Refining a nanobody against a DUF7884 domain-containing protein

The target is a DUF7884 domain-containing protein, with this sequence: MGISAQRAVPILRRLFGHLPSGVAFRLWDGAPVTLGAGAPACTVVLHRPETFSRLVRDPSPLNFAEAYVEGDIDIEGDLFAAMRLANSIEDLRVSFVDRVRILLALVRG

The binder starts as this nanobody, numbered sequentially rather than by an antibody scheme: DVQLQASGGGSVQAGGSLRLSCVASQNISDIQSLGWYRQVPGSQRERVALILSDIPFYAGSVEGRFTISRDNAKNSIYLQMNNLKPEDSAVYYCRAQSRGDYWGQGTQVTVSS

Predicted complex (target, then binder):
Amino acid sequence: MGISAQRAVPILRRLFGHLPSGVAFRLWDGAPVTLGAGAPACTVVLHRPETFSRLVRDPSPLNFAEAYVEGDIDIEGDLFAAMRLANSIEDLRVSFVDRVRILLALVRG
Amino acid sequence: DVQLQASGGGSVQAGGSLRLSCVASQNISDIQSLGWYRQVPGSQRERVALILSDIPFYAGSVEGRFTISRDNAKNSIYLQMNNLKPEDSAVYYCRAQSRGDYWGQGTQVTVSS
Repeated sequence: MGISAQRAVPILRRLFGHLPSGVAFRLWDGAPVTLGAGAPACTVVLHRPETFSRLVRDPSPLNFAEAYVEGDIDIEGDLFAAMRLANSIEDLRVSFVDRVRILLALVRG
Repeated sequence: DVQLQASGGGSVQAGGSLRLSCVASQNISDIQSLGWYRQVPGSQRERVALILSDIPFYAGSVEGRFTISRDNAKNSIYLQMNNLKPEDSAVYYCRAQSRGDYWGQGTQVTVSS
């Protein structure tokens, strides 16, 4: 059994909450999450908690793009905006404390 | 079915360059996902580069050194590899994904120190 959608929200906020552009997520329980400063150009649909865990454990633009190609996520709205956002993921600063928090959240899932 | 023919591999010294080509049997202009993967014997095939919606993505180990591109007029996908290292030695496979998942036969790249 994977991480609950409710526990995934704080992780998403940590990773994407500081971005100047808006992004929306729809989690595997149907819950919407809107992050960032602006109106979201796209919604990233996460179908399964296992996909979320994989992407947050090793966040990279390539891993995100491949998840879309494999059908593990869907993009609603502006696909180009979503891919440009994915390419900015390498600017994320994942501190030691954040990595520990993420690993603990994945284990509790 | 899409048939993919990979070529351009060979042996080079470290620091050298190679350009891999992959020619498709069908028009690729409507294929959203095109990529290059590599495999060292005994290891899993690893992702090197991907074009999705005309946006390129790279593995961290090759970023800044490799460039993926497509030429729809020639039904071709390319991988320009610069500043090659011995760690880049592998069989390189091109991939096209649409309704099906299609792989080229591979082309060997060998980088000597």

All structures and effects on binding here are computed predictions, presumably reasonable guesses but not measurements.

Is the binder predicted to bind the target better with Ile55Asp? No, worse. This replacement puts a negative charge in place of a hydrophobic side chain in the binder's CDR2 loop. Neither version can be placed reliably on the target, so contacts cannot explain the loss. The starting design remains the parent, the best design so far, from which each variant is made.

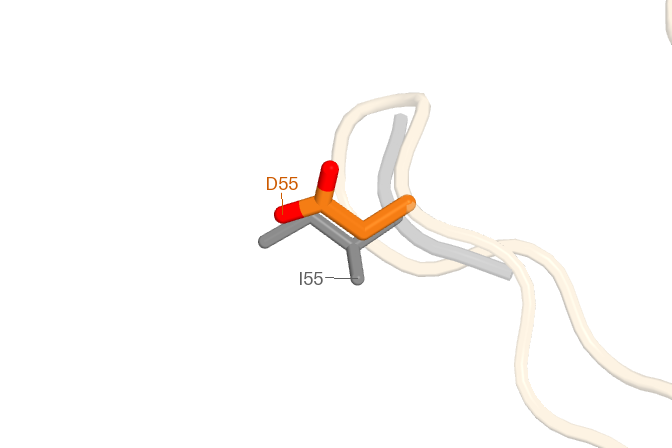
Ile55Asp, with the old side chain in gray overlaid on the new pose and the new one in orange; target residues, blue in close-ups, are too distant to appear. Each close-up shows one of several predicted models, with close polar atoms joined by dashes; the discussion ignores those that don't recur across predictions.

Is Leu52Pro expected to improve binding, or is it a liability? Neither; it comes out neutral. Proline makes this CDR2 position smaller and more rigid, but the binding mode stays uncertain, and the parent is retained.

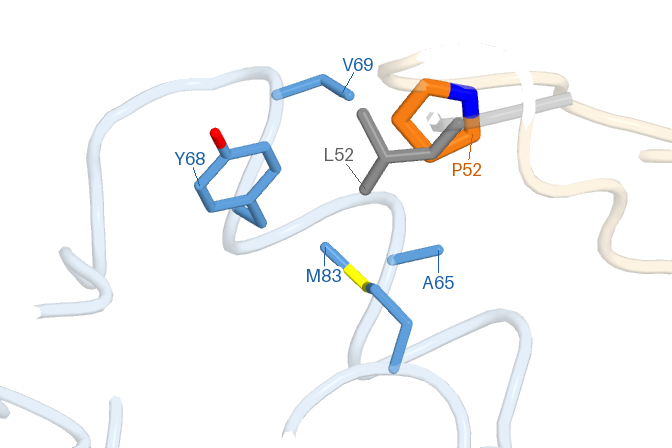
Leu52Pro beside target Ala65, Tyr68, Val69 and Met83.

Would you keep the Phe57Leu variant or drop it? Drop it; predicted binding suffers. This CDR2 side chain stays hydrophobic but loses its ring. The broad aromatic surface may matter, though neither structure is dependable enough to show how.

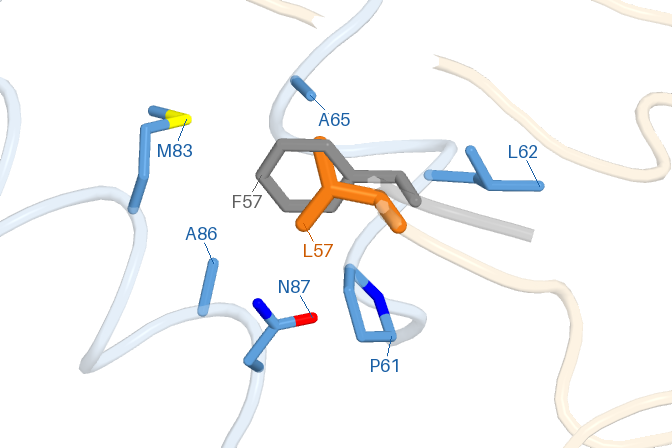
Phe57Leu among target Pro61, Leu62, Ala65, Met83, Ala86 and Asn87.

Would the Leu52Tyr variant bind the target better or worse than the parent? Worse, according to the prediction. A larger, aromatic side chain leaves the binder's placement unresolved, with no trustworthy contacts to interpret.

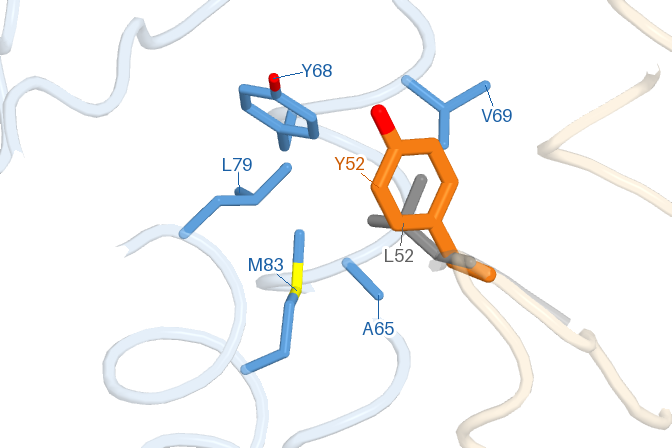
Leu52Tyr with target Ala65, Tyr68, Val69, Leu79 and Met83.

Does Ser33Phe give better predicted binding? No, worse. A small hydroxyl-bearing residue in CDR1 becomes a bulky hydrophobic one. The binder still has no clear position on the target, so the cause remains open.

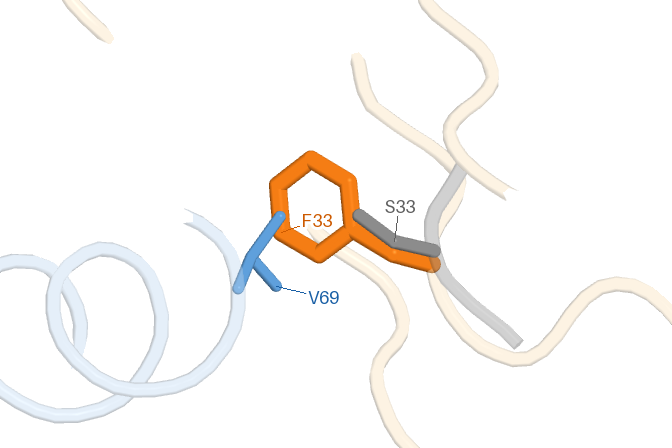
Ser33Phe next to target Val69.

Does Leu52Val improve binding, or is it a liability? It improves predicted binding, and the variant becomes the parent. The binder now takes up a credible position, with its Val52 against Tyr68 and Met83 on the target's helices. Valine is hydrophobic like leucine but one carbon shorter, which probably lets CDR2 settle onto this nonpolar surface without crowding it.

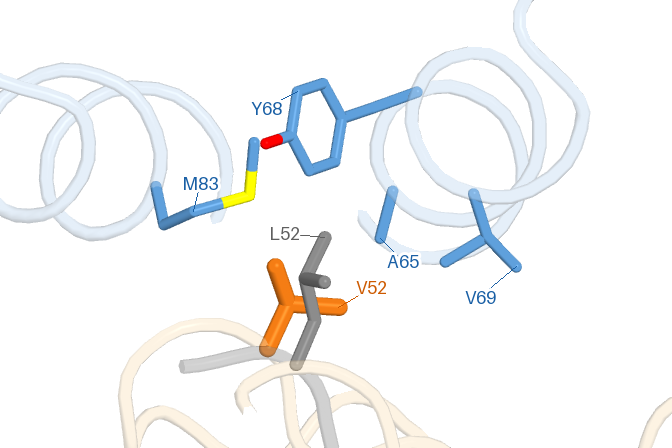
Leu52Val beside target Ala65, Tyr68, Val69 and Met83.

Would you keep Gln32Leu or drop it? Drop it; modelled binding weakens. In CDR1, the glutamine only grazes target Tyr68 and Leu79. Leucine rests more fully on Tyr68 but leaves Leu79, and the binder's framework Arg47 stops packing against target Asn63. The local gain may not repay those losses.

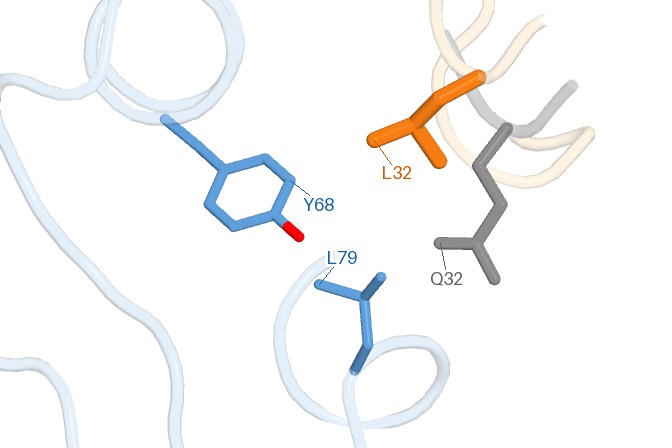
Gln32Leu near target Tyr68 and Leu79.

Would the Val52Trp variant bind better or worse than the parent? It is predicted to bind far worse. Valine nestles against target Tyr68 and Met83, whereas with tryptophan no convincing complex forms. The double ring presumably needs more room than this spot offers.

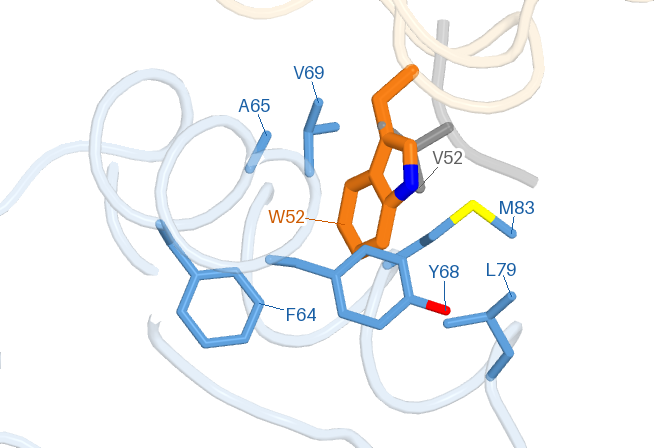
Val52Trp among target Phe64, Ala65, Tyr68, Val69, Leu79 and Met83.

Is the binder expected to bind better with Leu50Thr? No, worse. The CDR2 leucine spans target Leu62, Ala65 and Glu66, while the shorter, more polar threonine reaches only Leu62. Binder Arg47 also loses its packing with target Asn63 and its salt bridge to Glu66. A new contact between binder Phe57 and target Ala86 apparently cannot compensate.

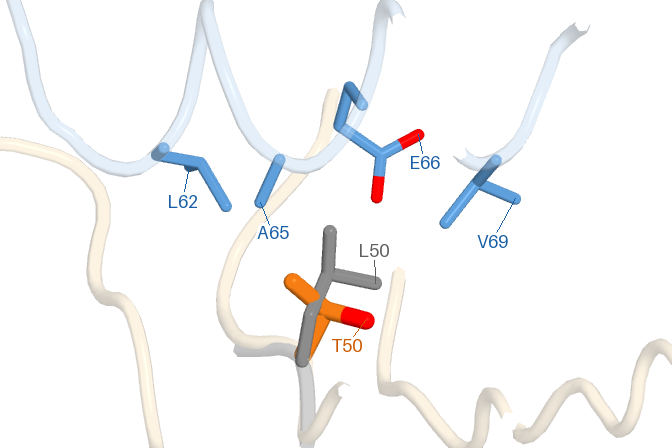
Leu50Thr with target Leu62, Ala65, Glu66 and Val69.

Does Ser53Asp help binding, or is it a liability? It is a severe liability in the prediction. The CDR2 serine lies against target Leu79, and with aspartate the binder loses its well-defined placement. A likely reason is the cost of stripping water from a charged group beside a hydrophobic surface.

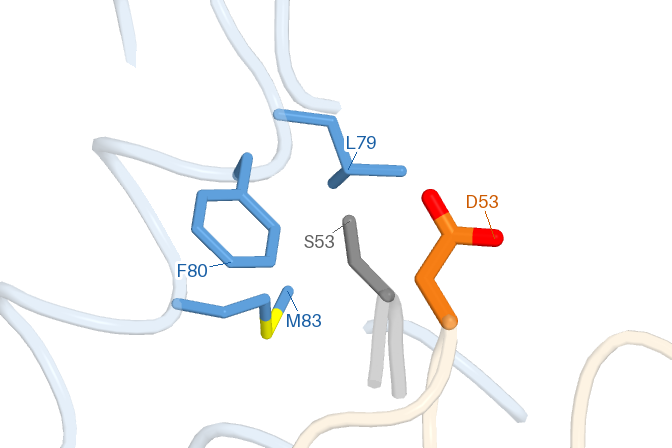
Ser53Asp facing target Leu79, Phe80 and Met83.

Would you keep the Ser53Ala variant or drop it? Keep it; predicted binding improves, and Ala53 joins Val52 in the parent. Alanine sits against target Leu79 just as serine does. The benefit plausibly comes from removing a polar hydroxyl from greasy surroundings while staying small.

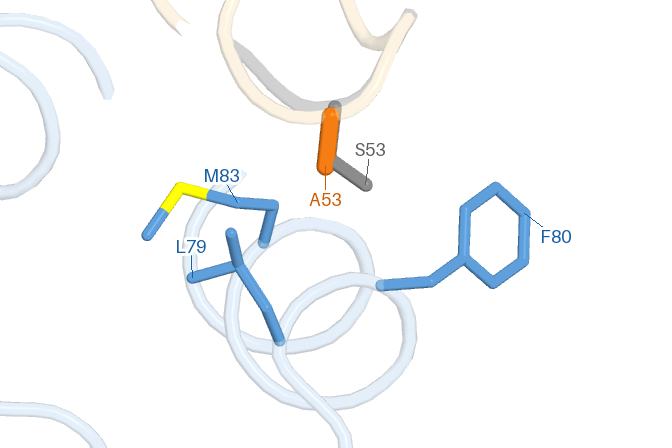
Ser53Ala facing target Leu79, Phe80 and Met83.

Would Gln32Leu, made in this new parent, bind better or worse? Worse again, by the prediction. This time leucine merely brushes target Tyr68 and Leu79, as glutamine does. Target Phe80 gains contact with binder Ala53 but loses it with binder Ile55, so the added hydrophobicity seems to shuffle the packing without improving it.

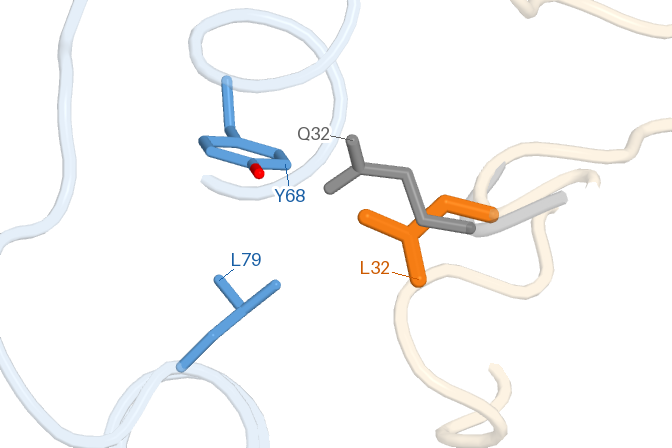
Gln32Leu near target Tyr68 and Leu79.

Does the binder bind better with Ala53Gly? No, computed binding is much worse. Without the methyl group, the position loses its hold on target Leu79 and only skims Phe80. Binder Val52 also parts from target Met83, and binder Ile55 from target Asn87. Glycine may both leave a gap and loosen the loop that positions these neighbours.

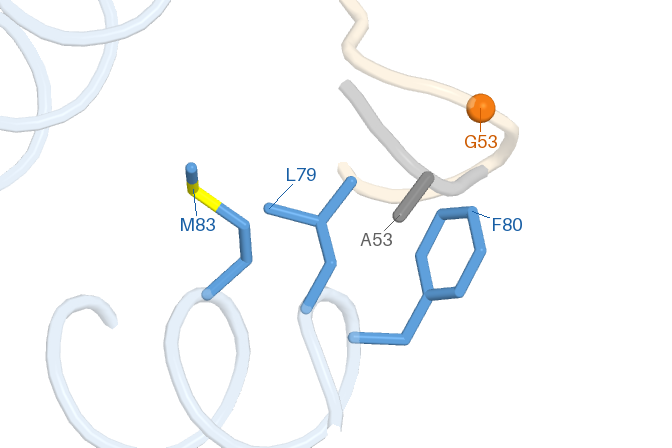
Ala53Gly with target Leu79, Phe80 and Met83.

Does Leu50Tyr improve binding, or is it a liability? It is a predicted liability. Tyrosine keeps leucine's contacts with target Ala65 and Glu66 but trades Leu62 for Val69. Since threonine also does worse, the site appears to prefer a medium-sized, nonpolar side chain.

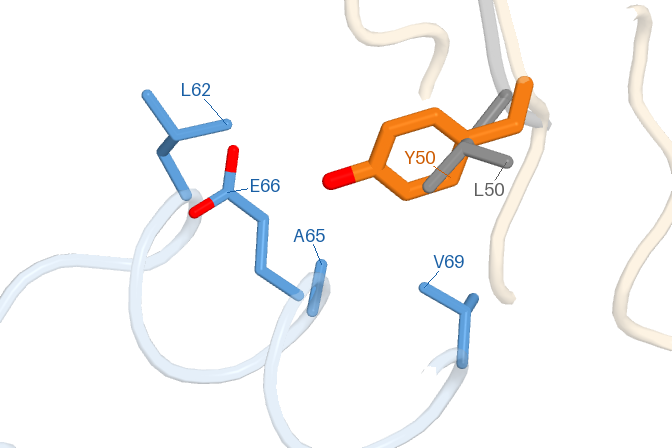
Leu50Tyr by target Leu62, Ala65, Glu66 and Val69, with the old binder overlaid on the new pose.

Would you keep Gln97Lys or drop it? Keep it; modelled binding improves, and the replacement passes into the parent. Both versions of this CDR3 residue lean on target Val69 and hydrogen-bond to its backbone, so the contacts do not explain the gain. Lysine's positive charge might complement the nearby target Glu66 and Glu70.

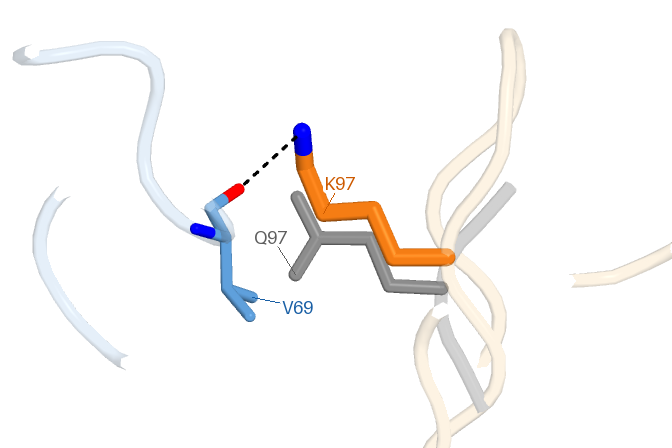
Gln97Lys next to target Val69.

Would the Val52Phe variant bind better or worse than the parent? Far worse is the prediction. Valine's fit against target Tyr68 and Met83 gives way to an uncertain arrangement of the whole complex. Phenylalanine is thoroughly nonpolar, so bulk is the likely problem, as with tyrosine and tryptophan.

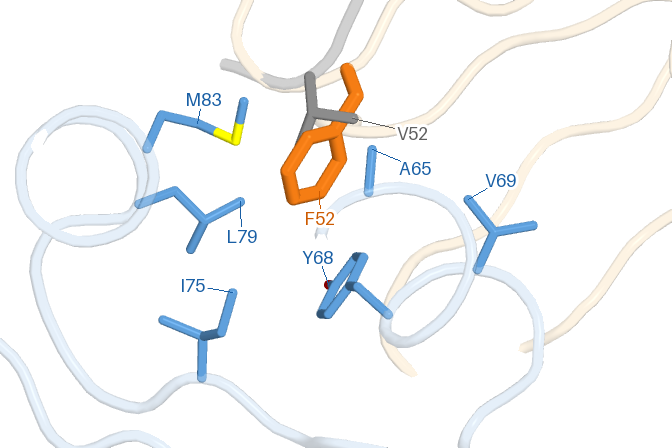
Val52Phe among target Ala65, Tyr68, Val69, Ile75, Leu79 and Met83.

Is predicted binding better with Tyr58Phe? No, about the same, so the parent keeps tyrosine. Either ring at this CDR2 position makes only glancing contact with target Leu62, suggesting that the hydroxyl contributes little.

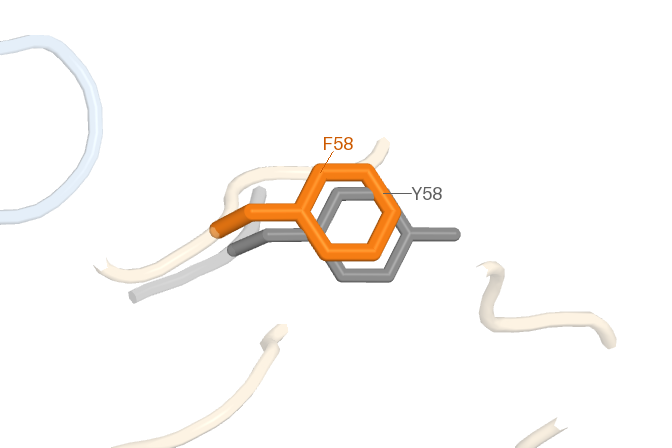
Tyr58Phe, with no target residue near enough to show.

Does Val52Leu improve binding, or is it a liability? It is a major liability for computed binding. The restored leucine reaches target Ala65 and Val69 as well as Tyr68 and Met83, and binder Tyr37 gains a hydrogen bond to target Glu66. However, binder Gln32 leaves target Leu79, binder Ile55 leaves target Arg84, and binder Lys97 loses its hydrogen bond to the target's Val69 backbone. The longer side chain seems to gain its contacts by shifting the rest of the interface.

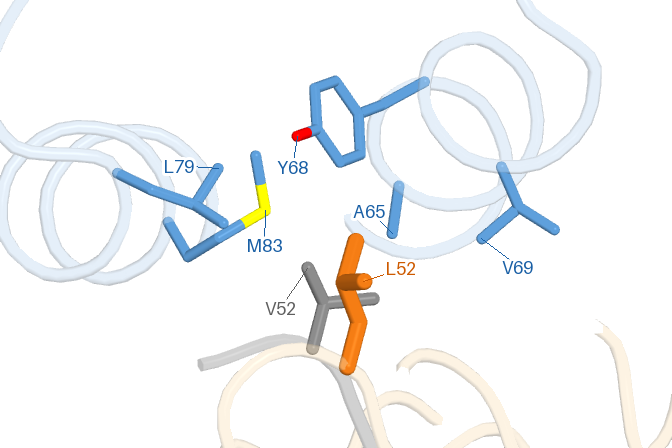
Val52Leu with target Ala65, Tyr68, Val69, Leu79 and Met83.

Would you keep the Arg95Lys variant or drop it? Drop it; predicted binding suffers badly. Either CDR3 residue forms a salt bridge with target Glu70. In the variant, binder Lys97 also pairs with that glutamate and binder Tyr37 hydrogen-bonds to target Glu66, but binder Asp101 comes close to the like-charged Glu70. The binder also loses the packing of Gln32 on target Leu79 and of Ile55 on target Arg84, along with Lys97's hydrogen bond to target Val69. Arginine's broad guanidinium group may hold a geometry that charge alone cannot.

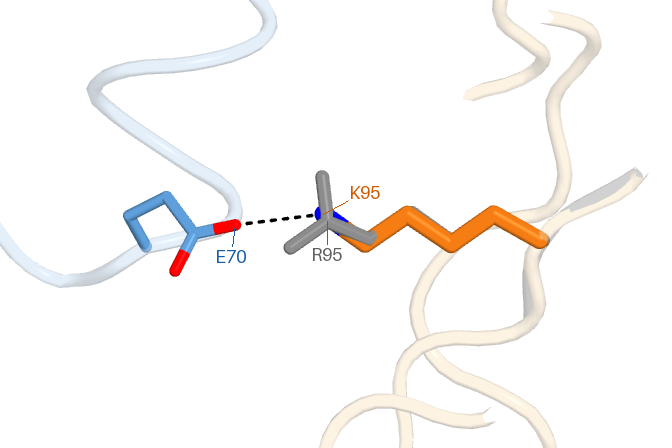
Arg95Lys opposite target Glu70, with the old binder overlaid on the new pose.

The best design carries Leu52Val/Ser53Ala/Gln97Lys. It is predicted to bind far better than the starting nanobody, with moderate confidence in its modelled interface.

Its sequence is: DVQLQASGGGSVQAGGSLRLSCVASQNISDIQSLGWYRQVPGSQRERVALIVADIPFYAGSVEGRFTISRDNAKNSIYLQMNNLKPEDSAVYYCRAKSRGDYWGQGTQVTVSS

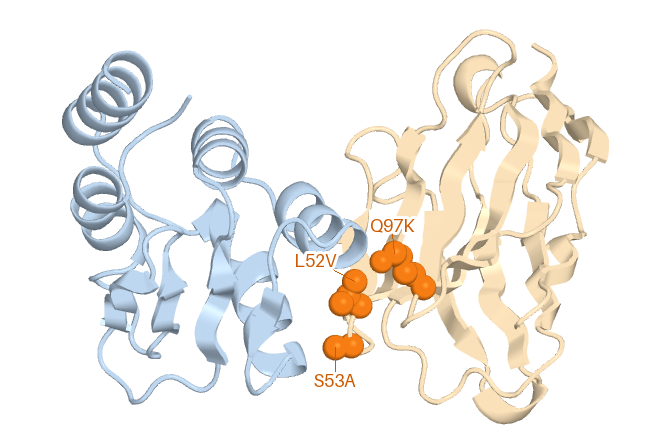
The final complex, with the target pale blue, the binder pale orange and the side chains from Leu52Val/Ser53Ala/Gln97Lys as orange spheres.

The predictions favor a binder that lays closely fitting hydrophobic CDR2 side chains across the target's helices. Position 52 does best with a compact valine against target Tyr68 and Met83, and position 53 with alanine against target Leu79 and Phe80. Around them, binder Leu50 covers target Leu62, Ala65 and Glu66, binder Ile55 meets target Phe80, Met83 and Arg84, and the ring of binder Phe57 spans target Pro61, Leu62, Ala65, Met83 and Asn87. In CDR1, Gln32 and Ser33 touch target Leu79 and Val69 respectively, and both fare better than the hydrophobic replacements tried.

Beside this patch, the predictions favor positive side chains. Binder Arg47 pairs with target Glu66 and hydrogen-bonds to Asn63, binder Arg95 pairs with target Glu70, and binder Lys97 bonds to the backbone of target Val69. They argue against leucine or an aromatic ring at binder position 52, aspartate or glycine at 53, threonine or tyrosine at 50, and lysine at 95. On less certain structures, they also disfavor aspartate at 55 and leucine at 57. Above all, they favor side chains sized to let the whole interface settle over those that add contacts at a single spot.